The target is the CarD-like/TRCF RNAP-interacting domain-containing protein from Deinococcales.

Target sequence: MSEVSTLSLNIGDRVVYPSHGAGAIRGISDQEVLGKSQSYFELELFKGGMQVKVPVVHASRLGLRRVTPMELLPELLSNLALPDLDLPAAWTPRHRRELTILQEGDIEVITKLVGTLHRRAQGRTLAVTERAILDDAKRIVATEVSVSKQIEHNAAVAEIDLMLEQVLAPASV

Starting minibinder sequence: QSAGDKALEDLFKKIKKYIDDPNVSDEEIKKELNAFLKVLMSMAKEGKATREQWQEYAQLKQDFQKRRNQ

All structures and binding effects described here are computational estimates that only experiments could confirm.

The first variant, A49→I + K61→I, ranked lower than the starting binder, which remained the template for further substitutions. Loop residue A49 had only grazed the target's Q166, while K61, in helix 3, had formed a salt bridge with the target's E75. Isoleucine cannot replace that charge pairing, but the variant had no reliable pose, and neither substitution was tested alone.

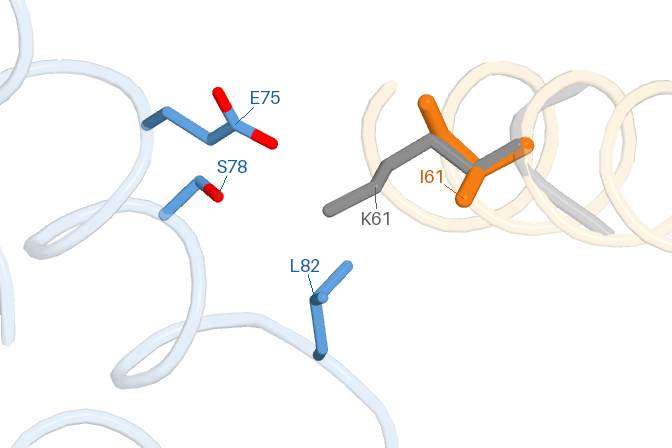
K61→I near the target's E75, S78 and L82, with the variant laid onto the earlier pose, the old side chain in gray, the new in orange and target residues in blue. The close-ups each come from a single predicted structure, whose polar contacts are dashed; the text goes by what most predictions agree on, which may be fewer bonds.

With K45→V, the binder ranked about the same and the template was unchanged. This helix 2 lysine had made no consistent target contact, and valine merely brushed the target's L162. Elsewhere, binder L37 lost its packing against target S78.

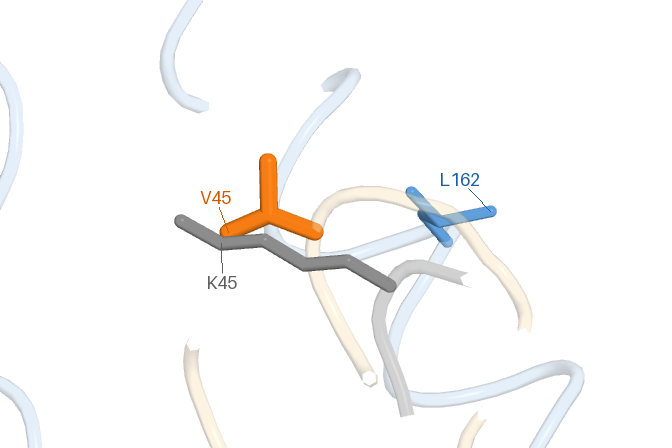
K45→V beside the target's L162.

R51→M was predicted to destabilize the complex and was not kept. The helix 3 arginine lay near the target's R119, so a neutral side chain might have been expected to relieve repulsion. The variant could not be placed with confidence, however, and the starting contacts did not explain why.

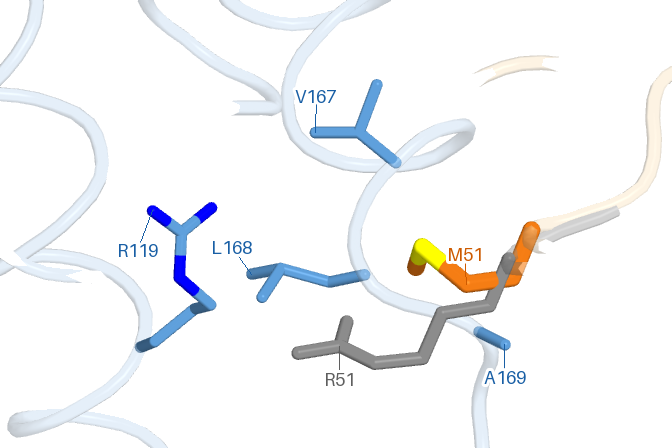
R51→M with the target's R119, V167, L168 and A169.

The M41→Y variant was predicted to bind more tightly and became the template. In helix 2, methionine had packed against the target's P74 and M163. Tyrosine packed against P74 and L77 and hydrogen-bonded to E159, suggesting that a ring tipped with a hydroxyl suited this nonpolar patch with its charged rim. Although binder L37 lost contact with target S78, the backbone of binder A49 gained a hydrogen bond to target Q166, and binder R51 and E52 settled against target V167 and A171, respectively.

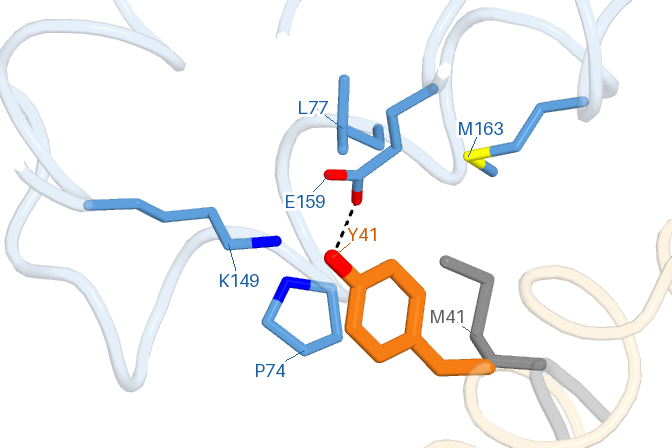
M41→Y among the target's P74, L77, K149, E159 and M163.

L37→F + E52→F ranked far worse and was discarded. L37, in helix 2, had rested on the target's P74 and E75, while E52, in helix 3, had packed against target A171 and hydrogen-bonded to its backbone. No dependable pose emerged. Either crowding at position 37 or the loss of a polar side chain at 52 could have contributed.

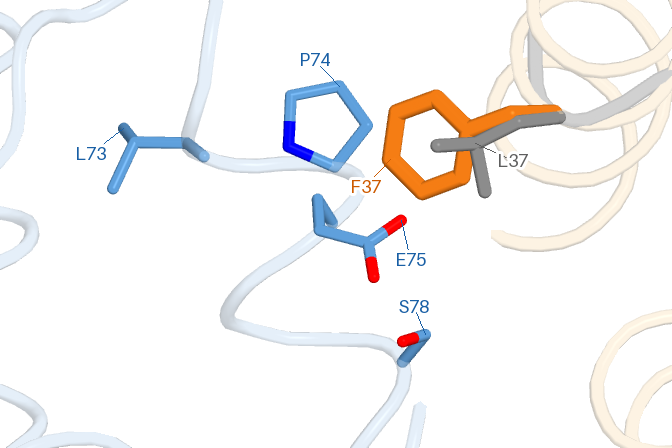
L37→F near the target's P74, E75 and S78, with the variant laid onto the earlier pose.

K45→V + E52→Q was predicted to stabilize the complex, and both substitutions entered the template. Binder K45 had only skimmed the target's E159 and L162, whereas valine packed against E159. Q52 gave up the glutamate's contacts with target A171, and the hydrogen bond to target Q166 passed from binder A49 to W54. Since K45→V had made little difference on the starting template, the gain might have come from Q52, from the pair, or from valine now having Y41 nearby.

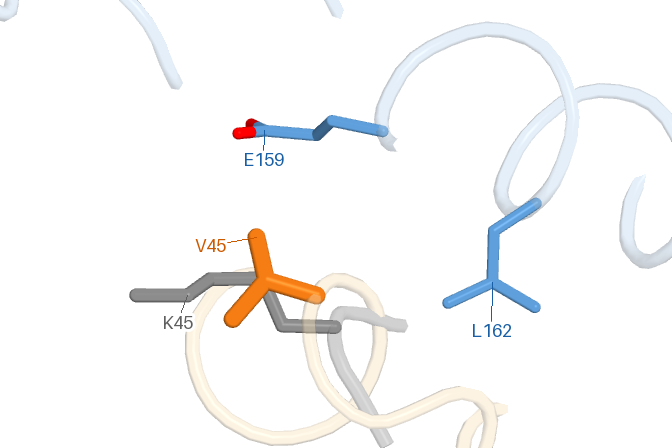
K45→V beside the target's E159 and L162.

The variant L37→I + Y41→N ranked far lower than the template. Isoleucine still packed against the target's P74, exchanging E75 for S78. Asparagine also touched P74, but lost the tyrosine's packing on target L77 and M163 and its hydrogen bond to E159. The shorter side chain probably could not span this patch, although its effect was not separated from that of I37.

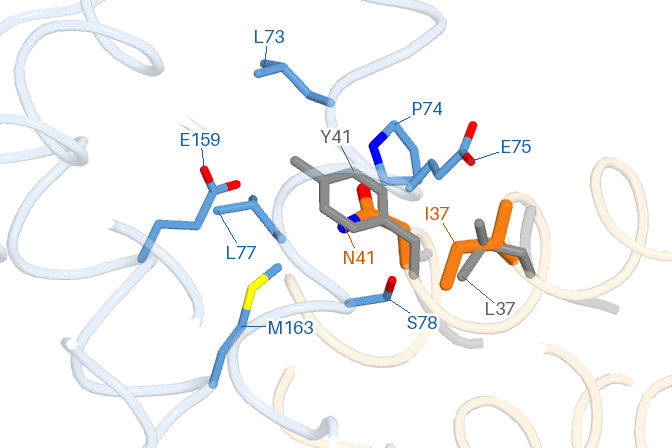
Y41→N + L37→I facing the target's P74, E75, L77, S78, E159 and M163.

For Y41→I + R51→E, binding was predicted to be much weaker, and the template stood. Isoleucine lacked the hydroxyl that had linked binder Y41 to target E159. Binder R51 had packed against target V167 and L168 and hydrogen-bonded to the backbone from Q166 to L168, where an acidic side chain could not donate bonds as arginine can. Without a credible pose, these explanations remained tentative.

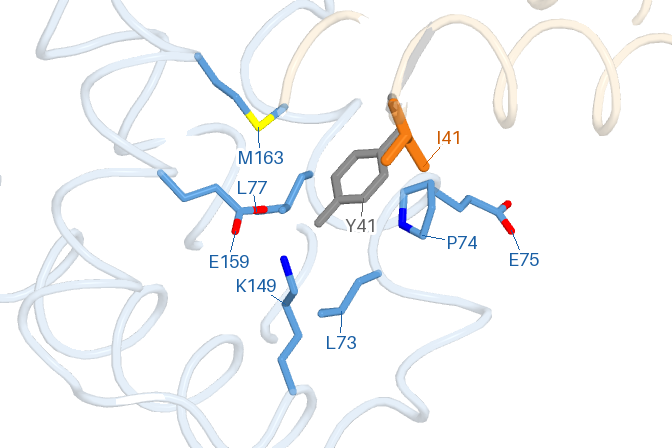
Y41→I near the target's P74, L77, E159 and M163, with the variant laid onto the earlier pose.

W54→E was predicted to destabilize the complex severely and was rejected. The helix 3 tryptophan had covered the target's S78, A81, M163 and V167 and hydrogen-bonded to Q166. The variant adopted a different pose, with glutamate packing against and hydrogen-bonding to target N154. A smaller, charged side chain was presumably a poor match for the largely nonpolar surface under the indole ring.

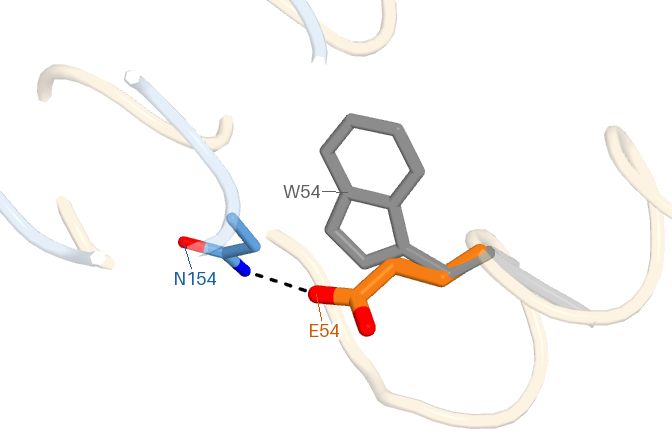
W54→E beside the target's N154, with the old binder laid onto the new pose.

L37→F, this time alone, ranked far worse and was not retained. The leucine had packed against the target's P74 and E75, and with phenylalanine the binding arrangement became uncertain. The rigid ring may have been too bulky here, which could also account for the earlier result with L37→F + E52→F.

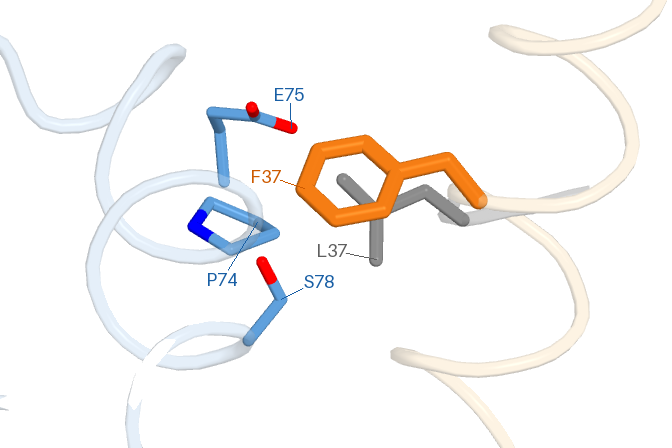
L37→F with the target's P74, E75 and S78.

The reversion Y41→M was predicted to bind much more weakly, so tyrosine stayed. Methionine preserved the packing against the target's P74, L77 and M163 but could not keep the hydrogen bond to E159. Binder V45 also lost contact with E159, while binder A49 regained its bond to target Q166. Because the same nonpolar partners were engaged, the comparison suggested that the tyrosine's hydroxyl mattered, perhaps along with its ring shape.

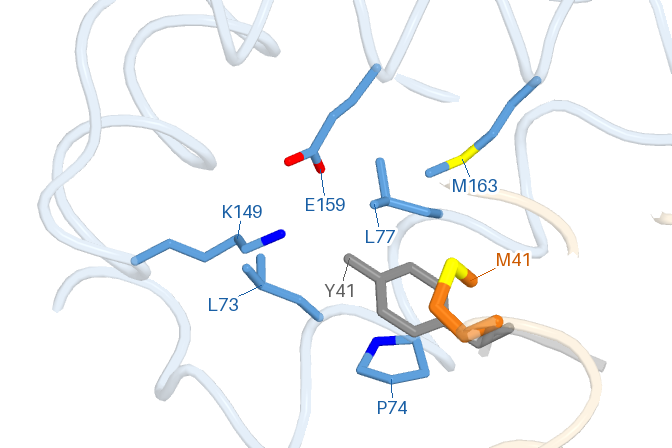
Y41→M among the target's P74, L77, K149, E159 and M163.

A44→V + A58→P ranked much lower and left the template unchanged. The backbone of A44, in helix 2, had hydrogen-bonded to the target's Q166, and A58, in helix 3, had lightly touched target L82. No convincing pose was found. Valine may have crowded the close approach to Q166, and proline, lacking a backbone amide hydrogen, may have disrupted its helix.

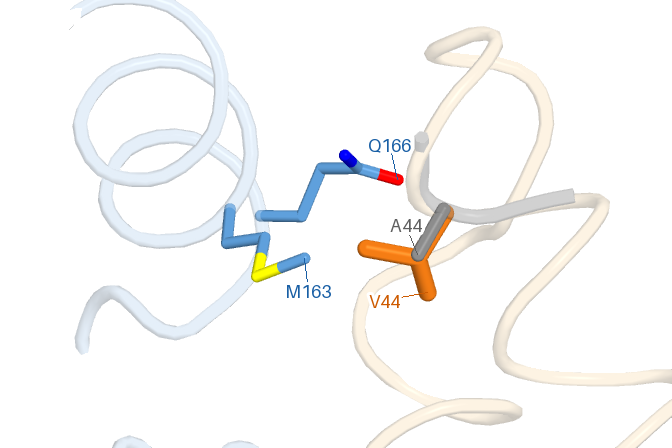
A44→V near the target's M163 and Q166.

A44→Y + K61→L was predicted to weaken binding and was set aside. The binder took up another pose, in which Y44 only grazed the target's L162 and Q166, without the alanine's backbone hydrogen bond. L61 packed against target P83, whereas the lysine had been in marginal contact with E75. Bulk at position 44 may have forced the move, but the two effects could not be separated.

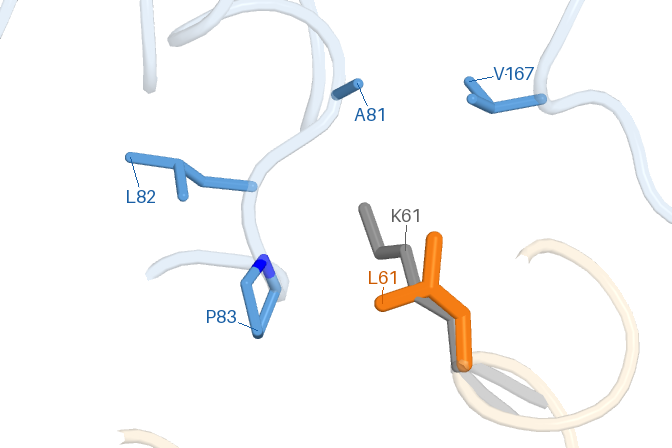
K61→L near the target's A81, L82, P83 and V167, with the old binder laid onto the new pose.

Q55→D was predicted to stabilize the complex greatly and became the new template. The helix 3 glutamine had scarcely reached the target's P170. Aspartate hydrogen-bonded to both the side chain and backbone of target S172 and packed against V173, so its compact carboxylate appeared well placed to hold the target's C-terminal tail. Binder A44 also gained packing on target M163, and binder R51 bonded to the backbone of target A81. The hydrogen bond to target Q166 returned from binder W54 to A49.

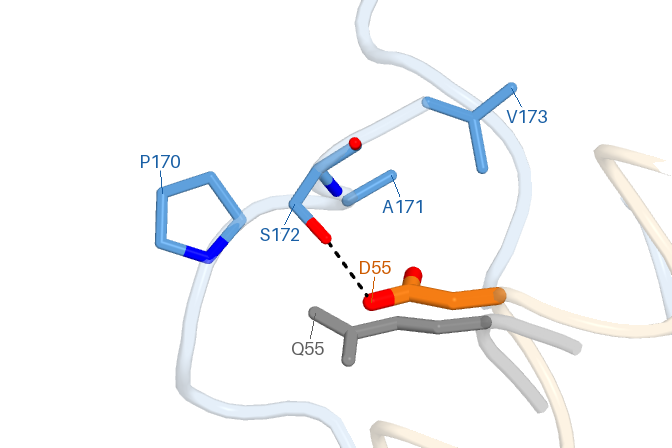
Q55→D beside the target's P170, A171, S172 and V173.

R51→L ranked far below this template. Arginine had hydrogen-bonded to the backbone of the target's A81 and A169 while packing against V167, A169, P170 and A171. Leucine kept only the V167 contact, and the pose shifted. Binder Y41 lost a hydrogen bond to target K149, binder A44 left target M163, and binder D55 lost its bond to the backbone of target S172. As with methionine earlier, removing the charge near target R119 apparently did not compensate for losing the guanidinium group.

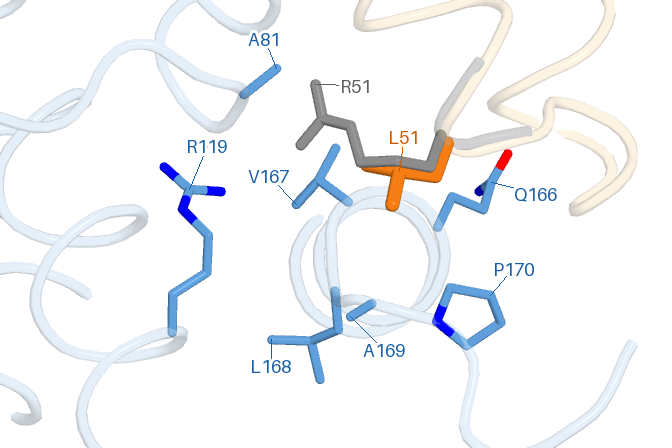
R51→L among the target's A81, R119, V167, A169 and P170.

With M43→L + R51→N, much weaker binding was predicted, and neither substitution was kept. M43, in helix 2, had made only glancing contact with the target's Q166. The variant bound in a different pose, where neither new side chain consistently touched the target. Asparagine can donate hydrogen bonds but was probably too short to reach arginine's partners, though L43 may also have contributed.

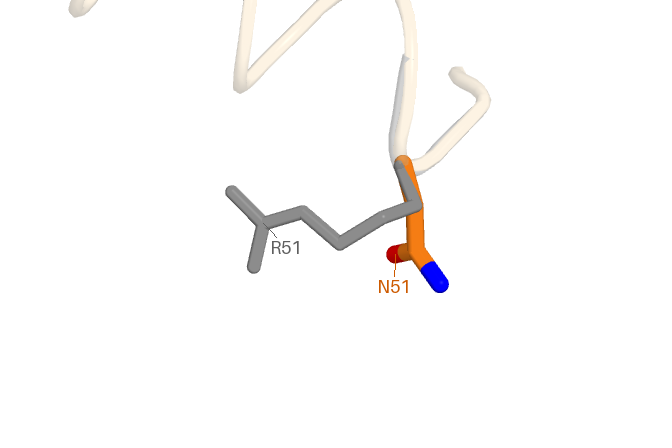
R51→N, with the old binder laid onto the new pose and no target residue close enough to be drawn.

A49→S + R51→F ranked far worse and was dropped. The backbone of binder A49 had bonded to the target's Q166, which serine could in principle also do. Phenylalanine, however, offered no side-chain donors for the backbone of target A81 and A169. Position 51 was thus the likelier cause, but no reliable pose was available to support that inference.

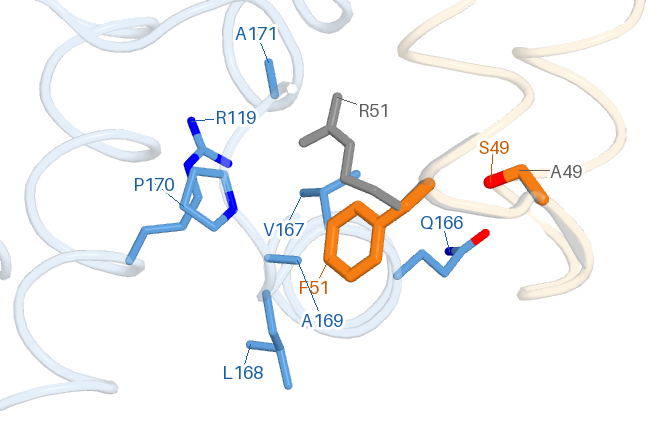
R51→F + A49→S near the target's R119 and Q166 to A171, with the variant laid onto the earlier pose.

M43→D + Y57→W was predicted to destabilize the complex markedly. Aspartate lost the methionine's faint contact with the target's Q166. In helix 3, Y57 had packed against target S78 and L82, but tryptophan retained only S78. Binder W54 regained its hydrogen bond to target Q166, while binder A49, R51 and D55 lost theirs to Q166, the A81 backbone and the S172 backbone, respectively. Either substitution could have unsettled this network.

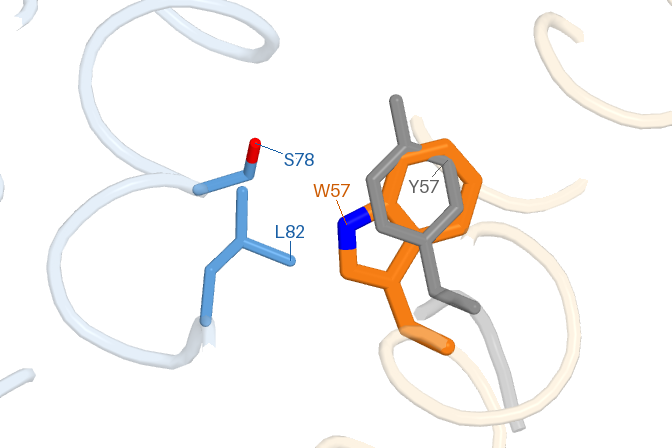
Y57→W beside the target's S78 and L82.

The best design was therefore the template carrying M41→Y + K45→V + E52→Q + Q55→D. It ranked far higher than the starting binder, and its interface was predicted with confidence.

Final sequence: QSAGDKALEDLFKKIKKYIDDPNVSDEEIKKELNAFLKVLYSMAVEGKATRQQWDEYAQLKQDFQKRRNQ

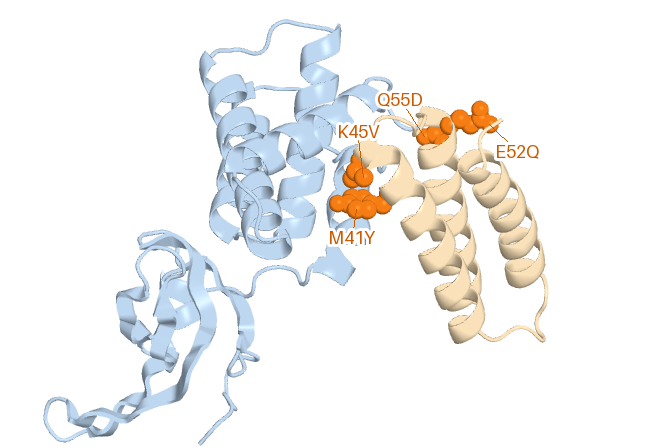
The final complex, with the target in pale blue, the binder in pale orange and side chains that differ from the start as orange spheres.

For this target, the predictions favored nonpolar packing bordered by well-placed hydrogen bonds. In binder helix 2, they favored leucine at 37 against target P74 and E75, and tyrosine at 41 to cover target P74, L77 and M163 while bonding to K149 and E159. Alanines at 44 and loop position 49 lay close enough for their backbones to bond to target Q166, and valine at 45 packed against target E159, although the evidence for these came mainly from paired substitutions.

In binder helix 3, the predictions favored a long hydrogen-bond donor, arginine, at 51 despite the nearby target R119, a large aromatic tryptophan at 54 over target S78, A81, M163 and V167, and a short acidic aspartate at 55 for target S172. Binder Y57 added packing on target S78 and L82, as did binder A58 and Q59 on target V173. The predictions disfavored an aromatic ring at 37, loss of the tyrosine at 41, nonpolar replacements at 51 and an acidic side chain at 54, and, less certainly, bulk at 44 or proline within helix 3.